# A nanobody against a calponin-homology domain

A tryptophan on one of the target's helices offers its broad indole ring to all three CDR loops of the starting nanobody. The target is a calponin-homology (CH) domain-containing protein from Bilateria.

Target sequence: MAGRASDCEDPNLQKYESSLYKFKDERDAIQKKTFTKWVNKHLIKANKRVDDLFVDLQDGHSLLSLLEVLSGETLPREKGRMRFHMLQNVQTALTFLRYRKVKLVNIRAEDIVDGNPKLTLGLIWTIILHFQVFAPDGAWVLVTTVVRSPSLESSRQCTVNYRSE

Starting nanobody: QVQLVESGGGLVQAGGSLRLSCAASESFRPFLAMGWFRQAPGPEREFVATIILIDGDTYYRNSVKGRFTISRDNAKNTVYLQMNNMKPEDTAVYYCAAETMNLGEGGEFEAYWGQGTQVTVSS

Structure prediction before any mutation:
């Protein structure tokens, strides 16, 4: 295995990437729509809905509810409406994800509270990757996480339960 | 490094059918979407079809709706393009593409491309 000058520019690869950029706006809209649908598919179980993903996650309440639905845990939240409260709620969600060994690179509570589109999508994608796995037969399954003692630290995985919805 | 391998291209008579396959060298779970683009003689590669891997939703170029169907087999890490009632204007090199997000760069999106497979529809 060698990571070498084979990364050199292939003229055909550059043409492909240029063509892809032409459709950027359509692609961004599809990504936002897809992530919004995915989030709402789960939030409906908590009688909640987001309309604008970048605005409606800012106060952290829907994000916490999403994680509660996906994890089966109850998470604390602040009821206040000040920026400080919003930051605390989002930070609680990020801390929960880190405790579950989810790697969050360059995503801060401020990024979500400020409605940063790329970092909000990155967070949701990270959540999707953590909770939505293929079963051995290739079907998508929702991971219902059981909180267990950390005495089994050597097996570094979320509990994966094969269950029907 | 992920590789996308297309197969199934070739020559077909107008009105005929052809099925393209795109196999990913590794599980395509980290991909958001996979799809097909095509390039006829001329400068522009055009979108044909895409499937969103997390929910199965599909999107098609209008000129192929009702004739082409994109589908997937998660167990084989393969996406298919079934092309029915083919027309000479479908003649092109068809490229498989996959899209993911590079989490280490704050959500930057990346695309991977296959080498392409020639499809020729004779009149």
């Amino acid at each position: 295995m060698a990571g070498r000058a084979s990364d050199c520019e292939d003229p055909n690869l550059q043409k492909y990437e240029s063509s892809l950029y032409k459709f950027k706006d359509e692609r961004d809209a599809i990504q936002k729509k897809t992530f919004t649908k995915w989030v709402n598919k789960h939030l409906i179980k908590a009688n909640k809905r987001v309309d604008d993903l970048f605005v409606d996650l800012q106060d952290g309440h829907s994000l916490l509810s999403l994680l509660e639905v996906l994890s089966g845990e109850t998470l604390p939240r602040e009821k206040g409406r000040m920026r400080f409260h919003m930051l605390q709620n989002v930070q609680t969600a990020l801390t929960f994800l880190r405790y579950r060994k989810v790697k969050l690179v360059n995503i801060r509570a401020e990024d979500i509270v400020d409605g940063n589109p790329k970092l909000t999508l990155g967070l949701i994608w990270t959540i999707i990757l953590h909770f939505q796995v293929f079963a051995p037969d290739g079907a998508w399954v929702l991971v219902t996480t059981v909180v267990r003692s950390p005495s089994l630290e050597s097996s570094r995985q979320c509990t994966v339960n094969y269950r029907s919805e | 490094q992920v590789q996308l391998v297309e197969s199934g291209g070739g020559l077909v008579q107008a009105g005929g059918s052809l099925r393209l396959s795109c196999a990913a060298s590794e599980s395509f779970r980290p991909f958001l979407a996979m799809g097909w683009f095509r390039q006829a003689p001329g400068p522009e590669r055009e979108f044909v079809a895409t499937i969103i891997l997390i929910d199965g939703d599909t999107y098609y170029r209008n000129s192929v709706k009702g004739r082409f169907t994109i589908s997937r087999d998660n167990a084989k890490n393969t996406v298919y393009l079934q092309m029915n009632n083919m027309k000479p204007e479908d003649t092109a090199v068809y490229y498989c593409a996959a899209e993911t997000m590079n989490l280490g760069e704050g959500g930057e999106f990346e695309a991977y491309w296959g080498q392409g497979t020639q499809v020729t529809v004779s009149s």

Numbering runs sequentially along each chain and follows no antibody scheme. All structures here are modelled, and every verdict on binding is predicted from them rather than measured.

That tryptophan, target Trp125, meets binder Leu32, Ile54, Met101 and Leu103. Acidic binder residues pair with target Lys22, Arg27, Lys37 and Lys118, while the framework rests against target Tyr16 and Leu20. Each candidate is made from the template, meaning the best design so far.

## Nonpolar contacts of CDR1 and CDR2

The candidate with Phe31 to Leu and Leu32 to Asp is dropped, as it is predicted to bind far worse. In the template, binder Phe31 only grazes target Trp125, whereas Leu32 lies against target Gln31, Phe35 and Trp125. The candidate has no reliable pose, but a carboxylate among those rings would plausibly be costly to bury.

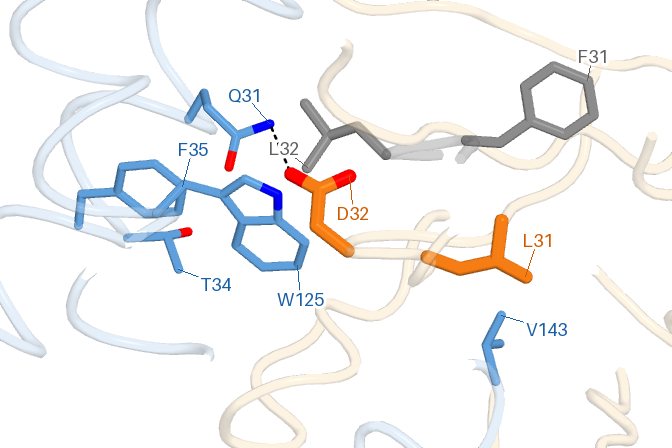
Leu32 to Asp and Phe31 to Leu near target Gln31, Phe35 and Trp125, with old side chains gray, new ones orange and target residues blue. Each close-up shows one of several predicted models, with close polar atoms joined by dashes; the text goes by what most predictions agree on, which may be fewer bonds.

Put simply, Ser27 to Val with Ile52 to Leu makes the predicted grip much looser. Binder Ser27 has no lasting contact, while Ile52 in CDR2 touches target Ile30 and Thr34. Leucine's different branching may fit this helix poorly, but the candidate cannot be placed with confidence, and the contacts do not explain so large a loss.

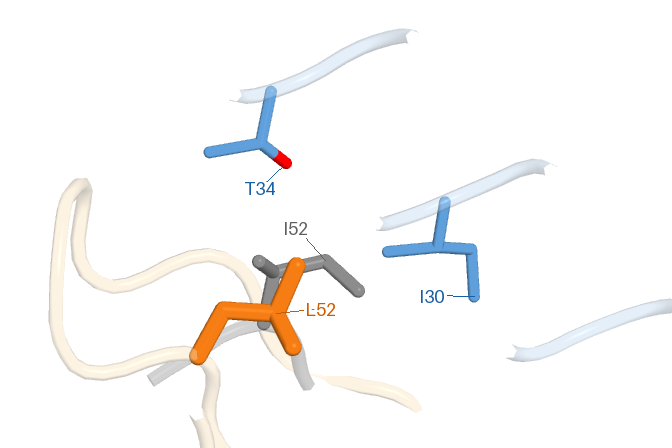
Ile52 to Leu beside target Ile30 and Thr34.

## The salt bridges and their neighbours

Were the binder to take on Arg29 to Tyr, Tyr59 to Gln, Glu99 to Gln and Phe109 to Ser, the expected result would be a loss of binding. Binder Arg29 hydrogen-bonds to the backbone of target Leu129 and Gln132, and binder Tyr59 leans on target Ile30. In CDR3, Glu99 and Phe109 both engage target Arg27 and Gln31. The new pose is uncertain, but glutamine cannot keep the salt bridge to Arg27, and serine has no ring to cover the helix.

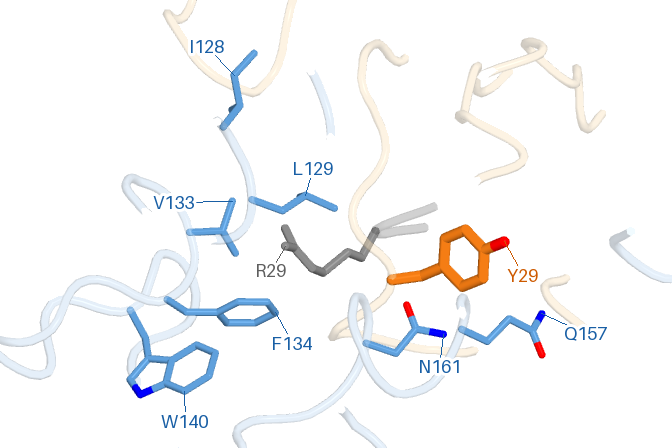
Arg29 to Tyr near target Leu129, Val133 and Phe134.

The candidate carrying Asp55 to Lys and Phe109 to Pro is discarded, with far weaker computed binding. Binder Asp55 forms a salt bridge with target Lys37, so lysine may turn attraction into repulsion. Proline removes the ring that meets target Arg27 and Gln31 and constrains the CDR3 backbone. No dependable pose emerges, and either edit could be responsible.

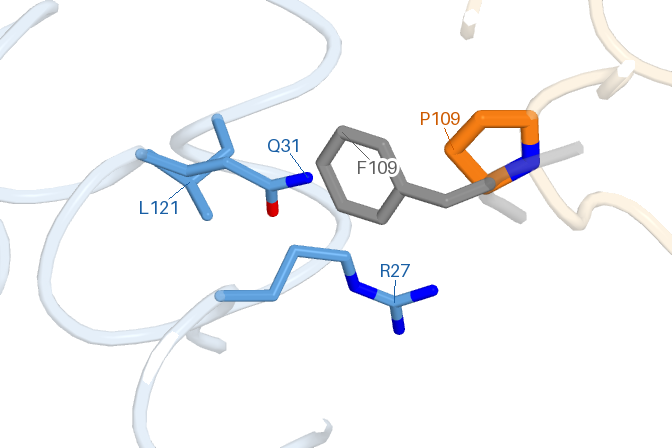
Phe109 to Pro, laid onto the template's pose, near target Arg27, Gln31 and Leu121.

## Around the target's tryptophans

Together, Ile54 to Gln, Tyr59 to Gln, Glu99 to Gln and Met101 to Asn make the modelled binder hold much less tightly. Binder Ile54 sits among target Thr34, Trp38, Trp125, Ile128 and Trp140, and binder Met101 covers target Leu121 and Trp125. Polar amides probably suit these largely nonpolar surfaces badly. The pose is unresolved, however, and losing the ring at 59 or the charge at 99 may also matter.

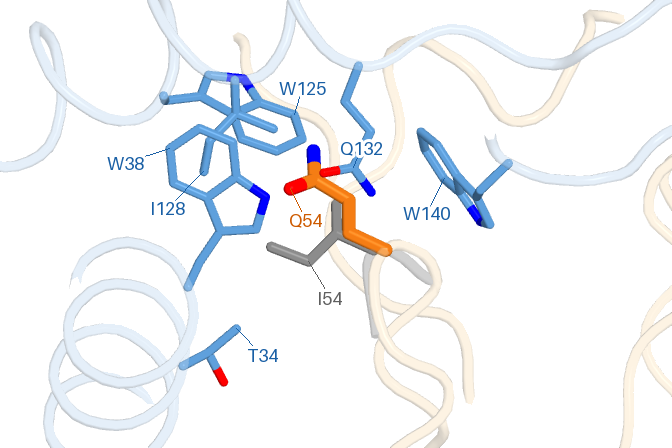
Ile54 to Gln, overlaid on the template's pose, among target Trp38, Trp125, Ile128 and Trp140.

If Ile54 to His were the only edit, the predicted result would be a large loss of binding. This isolates the CDR2 position that reaches the target's tryptophans. Although no firm pose shows the histidine's contacts, a reasonable inference is that a flat, polar ring cannot replace a branched hydrocarbon here, which also fits the glutamine candidate.

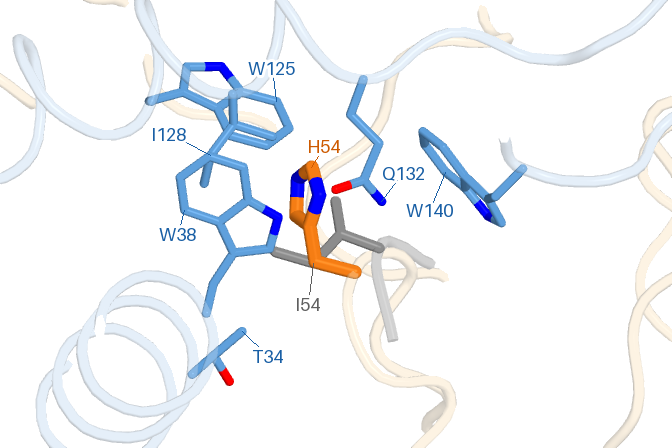
Ile54 to His, superimposed on the template's pose, among target Thr34, Trp38, Trp125 and Ile128.

The Arg29 to Asn and Leu32 to Thr candidate is set aside, since it is expected to bind worse. Both edits shorten CDR1 side chains. Asparagine may fall short of the backbone of target Leu129 and Gln132, and threonine offers less hydrocarbon to target Phe35 and Trp125. Without a trustworthy pose, both ideas remain conjecture.

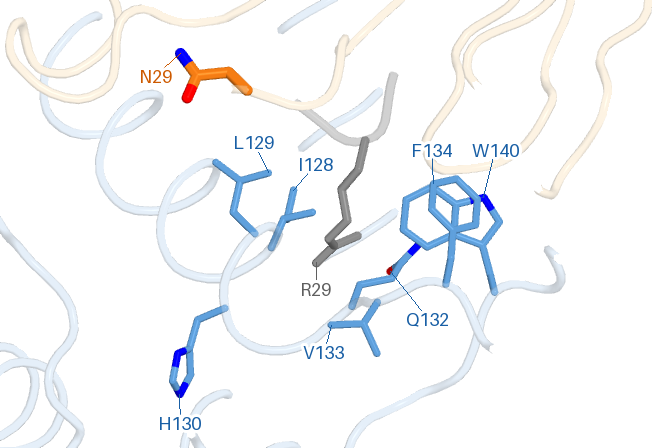
Arg29 to Asn, laid onto the template's pose, near target Leu129, Gln132 and Val133.

In short, Phe31 to Trp, Leu32 to Lys, Leu53 to Phe and Gly107 to Lys greatly weaken predicted binding. Binder Phe31, Leu53 and Gly107 only skim target Trp125, Trp140 and Lys118, respectively, leaving Leu32 as the only well-packed residue changed. The candidate finds no convincing pose. As with aspartate, a charge at 32 beside the target's aromatic rings is a likely burden.

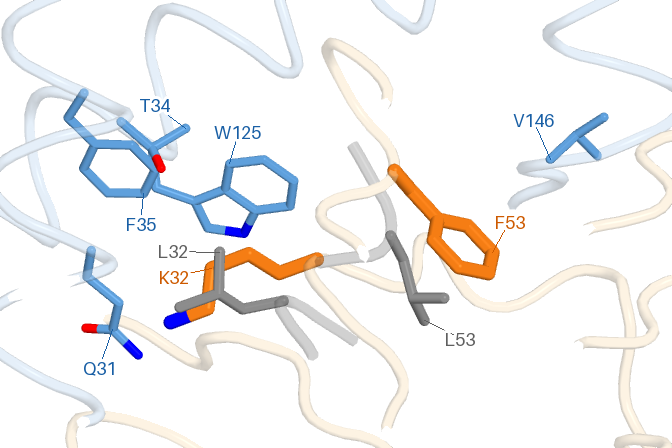
Leu32 to Lys and Leu53 to Phe with target Gln31, Thr34, Phe35 and Trp125.

Were the binder to adopt Arg29 to Phe and Phe109 to Trp, the result would be an improvement in predicted binding. Phe29 gives up the arginine's hydrogen bonds and finds no stable partner. In CDR3, Trp109 meets target Gln31 and Phe35, where phenylalanine met Arg27 and Gln31. The pose shifts, parting binder Ile54 from target Trp38 and binder Asn74 from target Phe134 and Gly138. The larger ring's new aromatic contact may outweigh these losses, though neither edit is tested alone. Both enter the template.

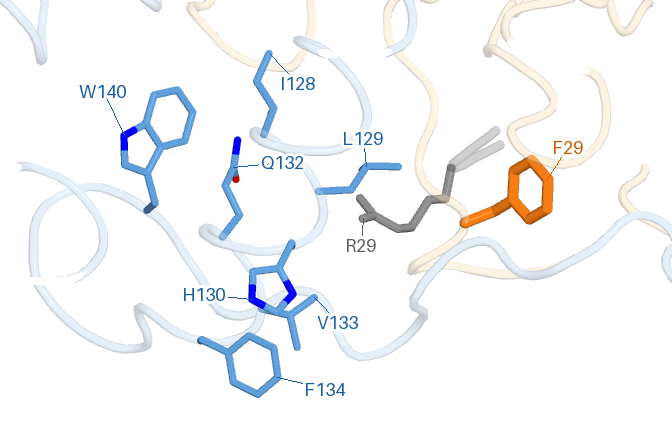
Arg29 to Phe near target Leu129, Gln132 and Val133.

## The rim of the interface

The candidate combining Phe31 to Tyr, Tyr59 to Glu, Glu105 to Asp and Gly106 to Ser is rejected, its modelled binding far poorer. Glutamate removes the ring lying on target Ile30, and the shorter aspartate may strain the template's salt bridge from Glu105 to target Arg156. Binder Phe31 and Gly106 make only glancing contacts. With no settled pose, the cause stays open.

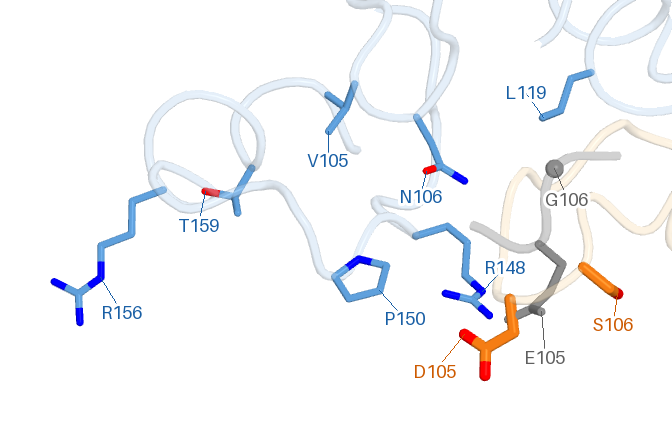
Glu105 to Asp and Gly106 to Ser near target Val105, Asn106, Leu119 and Arg156.

Put plainly, Phe28 to Tyr, Thr100 to Val, Asn102 to Ser and Gly107 to Asp make the expected binding much weaker. The original residues merely brush target Val143, Trp125, Ser154 and Lys118, respectively, and the candidate's placement is unreliable. Contacts do not explain this result, although a change in the shape of CDR3 might.

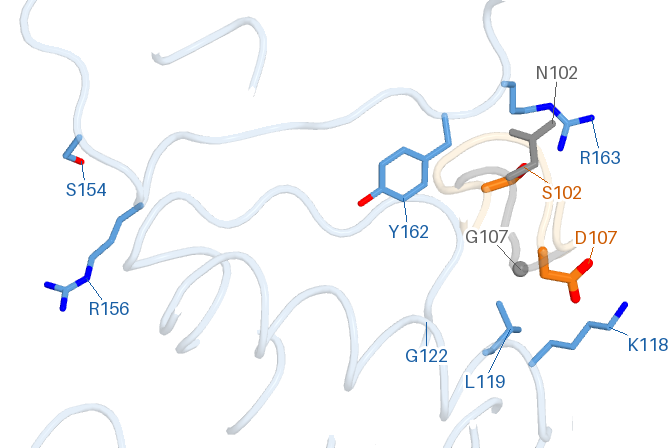
Asn102 to Ser and Gly107 to Asp near target Lys118, Leu119 and Ser154.

## The loops along the target's helices

Should the binder take Phe31 to Tyr and Ile52 to Thr, the computed result would be a steep loss of binding. Tyr31 grazes target Trp125 just as phenylalanine does. Binder Thr52 keeps target Thr34 but loses Ile30, and in the shifted pose framework Arg45 leaves target Tyr16. The smaller, more polar threonine may cover the helix too thinly, though Tyr31 could contribute.

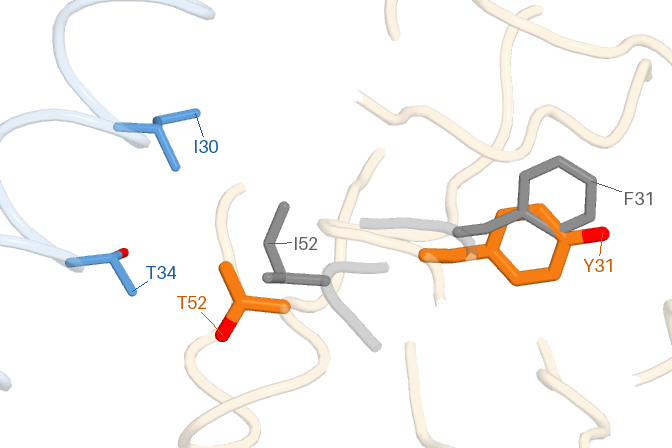
Ile52 to Thr and Phe31 to Tyr, shown with target Ile30 and Thr34.

The candidate with Pro30 to Met, Ile52 to Tyr, Met101 to Tyr and Gly106 to Leu brings no clear predicted gain or loss, so the template stands. Binder Tyr52 keeps target Ile30 and Thr34 and adds Gln31, suggesting room for a larger residue. Binder Tyr101 trades target Trp125 for packing and a backbone hydrogen bond at Lys118. Met30 meets target Phe134 in place of Leu129 and Val147, and Leu106 has no steady partner. As the pose moves, binder Ile54 regains target Trp38 while Trp109 loses target Phe35, so gains and losses may cancel.

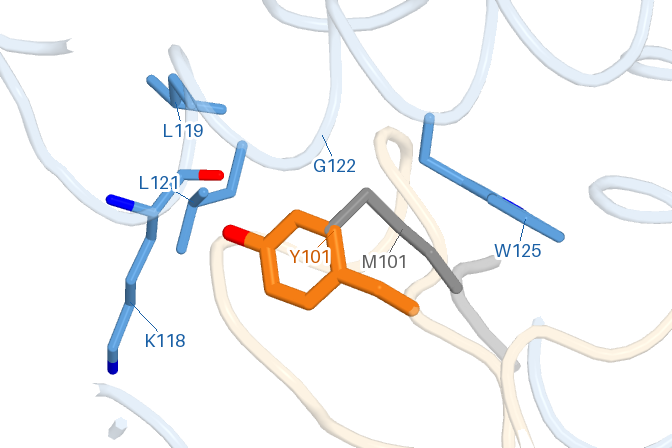
Met101 to Tyr beside target Lys118, Leu121, Gly122 and Trp125.

Simply put, Pro30 to Arg makes the binder stick more tightly in the prediction, and it joins the template. Proline rests on target Leu129 and Val147, whereas arginine only brushes Trp125, Leu129 and Val133, so its own contacts do not explain the gain. The accompanying shift in pose might. Binder Ile54 exchanges target Trp125 for Trp38, binder Gln1 reaches target Asp10, and binder Glu99 hydrogen-bonds to target Tyr16, although some packing on target Tyr16 and Arg27 is lost.

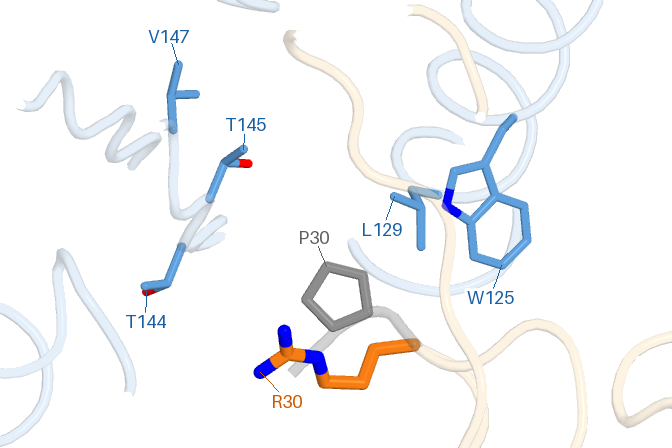
Pro30 to Arg near target Trp125, Leu129 and Val147.

Were CDR3 to take on Leu103 to Pro, Glu105 to Arg, Gly107 to Asn and Ala111 to Phe, the predicted result would be better binding. Pro103 lies on target Thr126 and Leu129, where leucine touched Trp125. Asn107, replacing a scarcely engaged glycine, hydrogen-bonds to the backbone of target Val105 and contacts target Ile107 and Leu119. Phe111 swaps a backbone hydrogen bond with target Gln14 for packing against Leu20 and Arg27, while Arg105 loses the glutamate's faint contacts. The pose shifts again, and binder Met101 gains a backbone hydrogen bond to target Trp125. Broader coverage by CDR3 plausibly explains the gain, though no single edit can claim it. All four are kept.

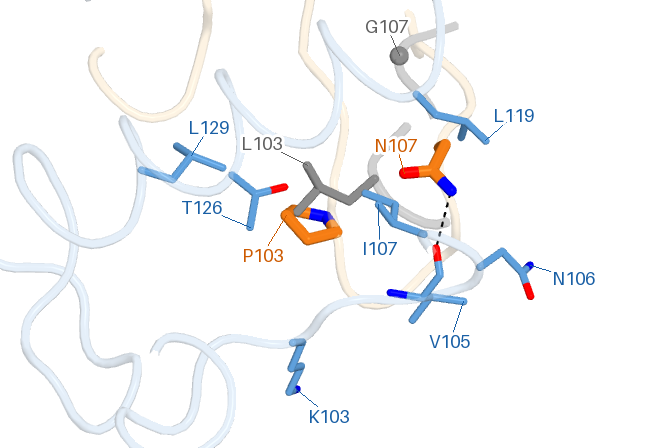
Leu103 to Pro and Gly107 to Asn, with the old binder laid onto the new pose, near target Val105, Ile107, Leu119, Thr126 and Leu129.

## The interface as a whole

The best design carries Arg29 to Phe, Pro30 to Arg, Leu103 to Pro, Glu105 to Arg, Gly107 to Asn, Phe109 to Trp and Ala111 to Phe. It is predicted to bind far better than the starting nanobody, with a confidently modelled interface.

Final sequence: QVQLVESGGGLVQAGGSLRLSCAASESFFRFLAMGWFRQAPGPEREFVATIILIDGDTYYRNSVKGRFTISRDNAKNTVYLQMNNMKPEDTAVYYCAAETMNPGRGNEWEFYWGQGTQVTVSS

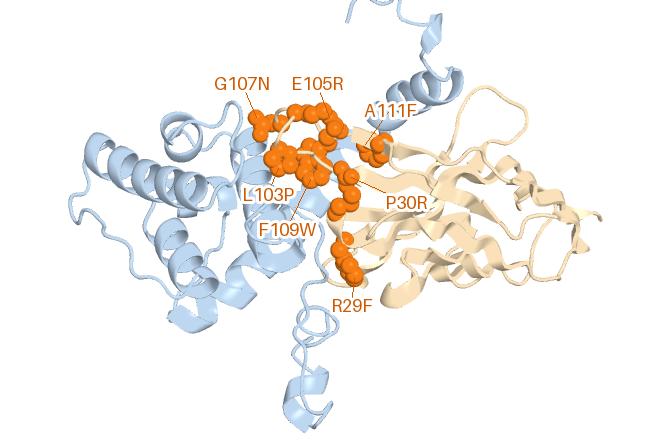
The whole final complex, with the target pale blue, the binder pale orange and side chains that differ from the start as orange spheres.

The predictions favor a nonpolar centre, with binder Leu32, Met101 and Trp109 around target Trp125, binder Ile54 against target Trp38 and Ile128, and binder Ile52 and Tyr59 over target Ile30. Around it, the favored design keeps acids opposite the target's basic residues: Glu44 with Lys22, Asp55 and Asp57 with Lys37, Glu99 with Arg27, and Glu108 with Lys118. The predictions also favor arginine at binder position 30, which ends up against target Trp140, and a CDR3 that spreads its contacts through Pro103, Asn107 and Phe111.

They disfavor candidates that put polar or charged residues at binder positions 32 or 54, remove the rings at 59 or 109, or give up the acids at 55 or 99. Position 52 follows no simple size rule, since tyrosine appears in a neutral candidate while leucine and threonine appear in much poorer ones. Among these cautions, only the one at position 54 rests on an isolated edit, so a branched, nonpolar side chain there is the best-supported feature to preserve.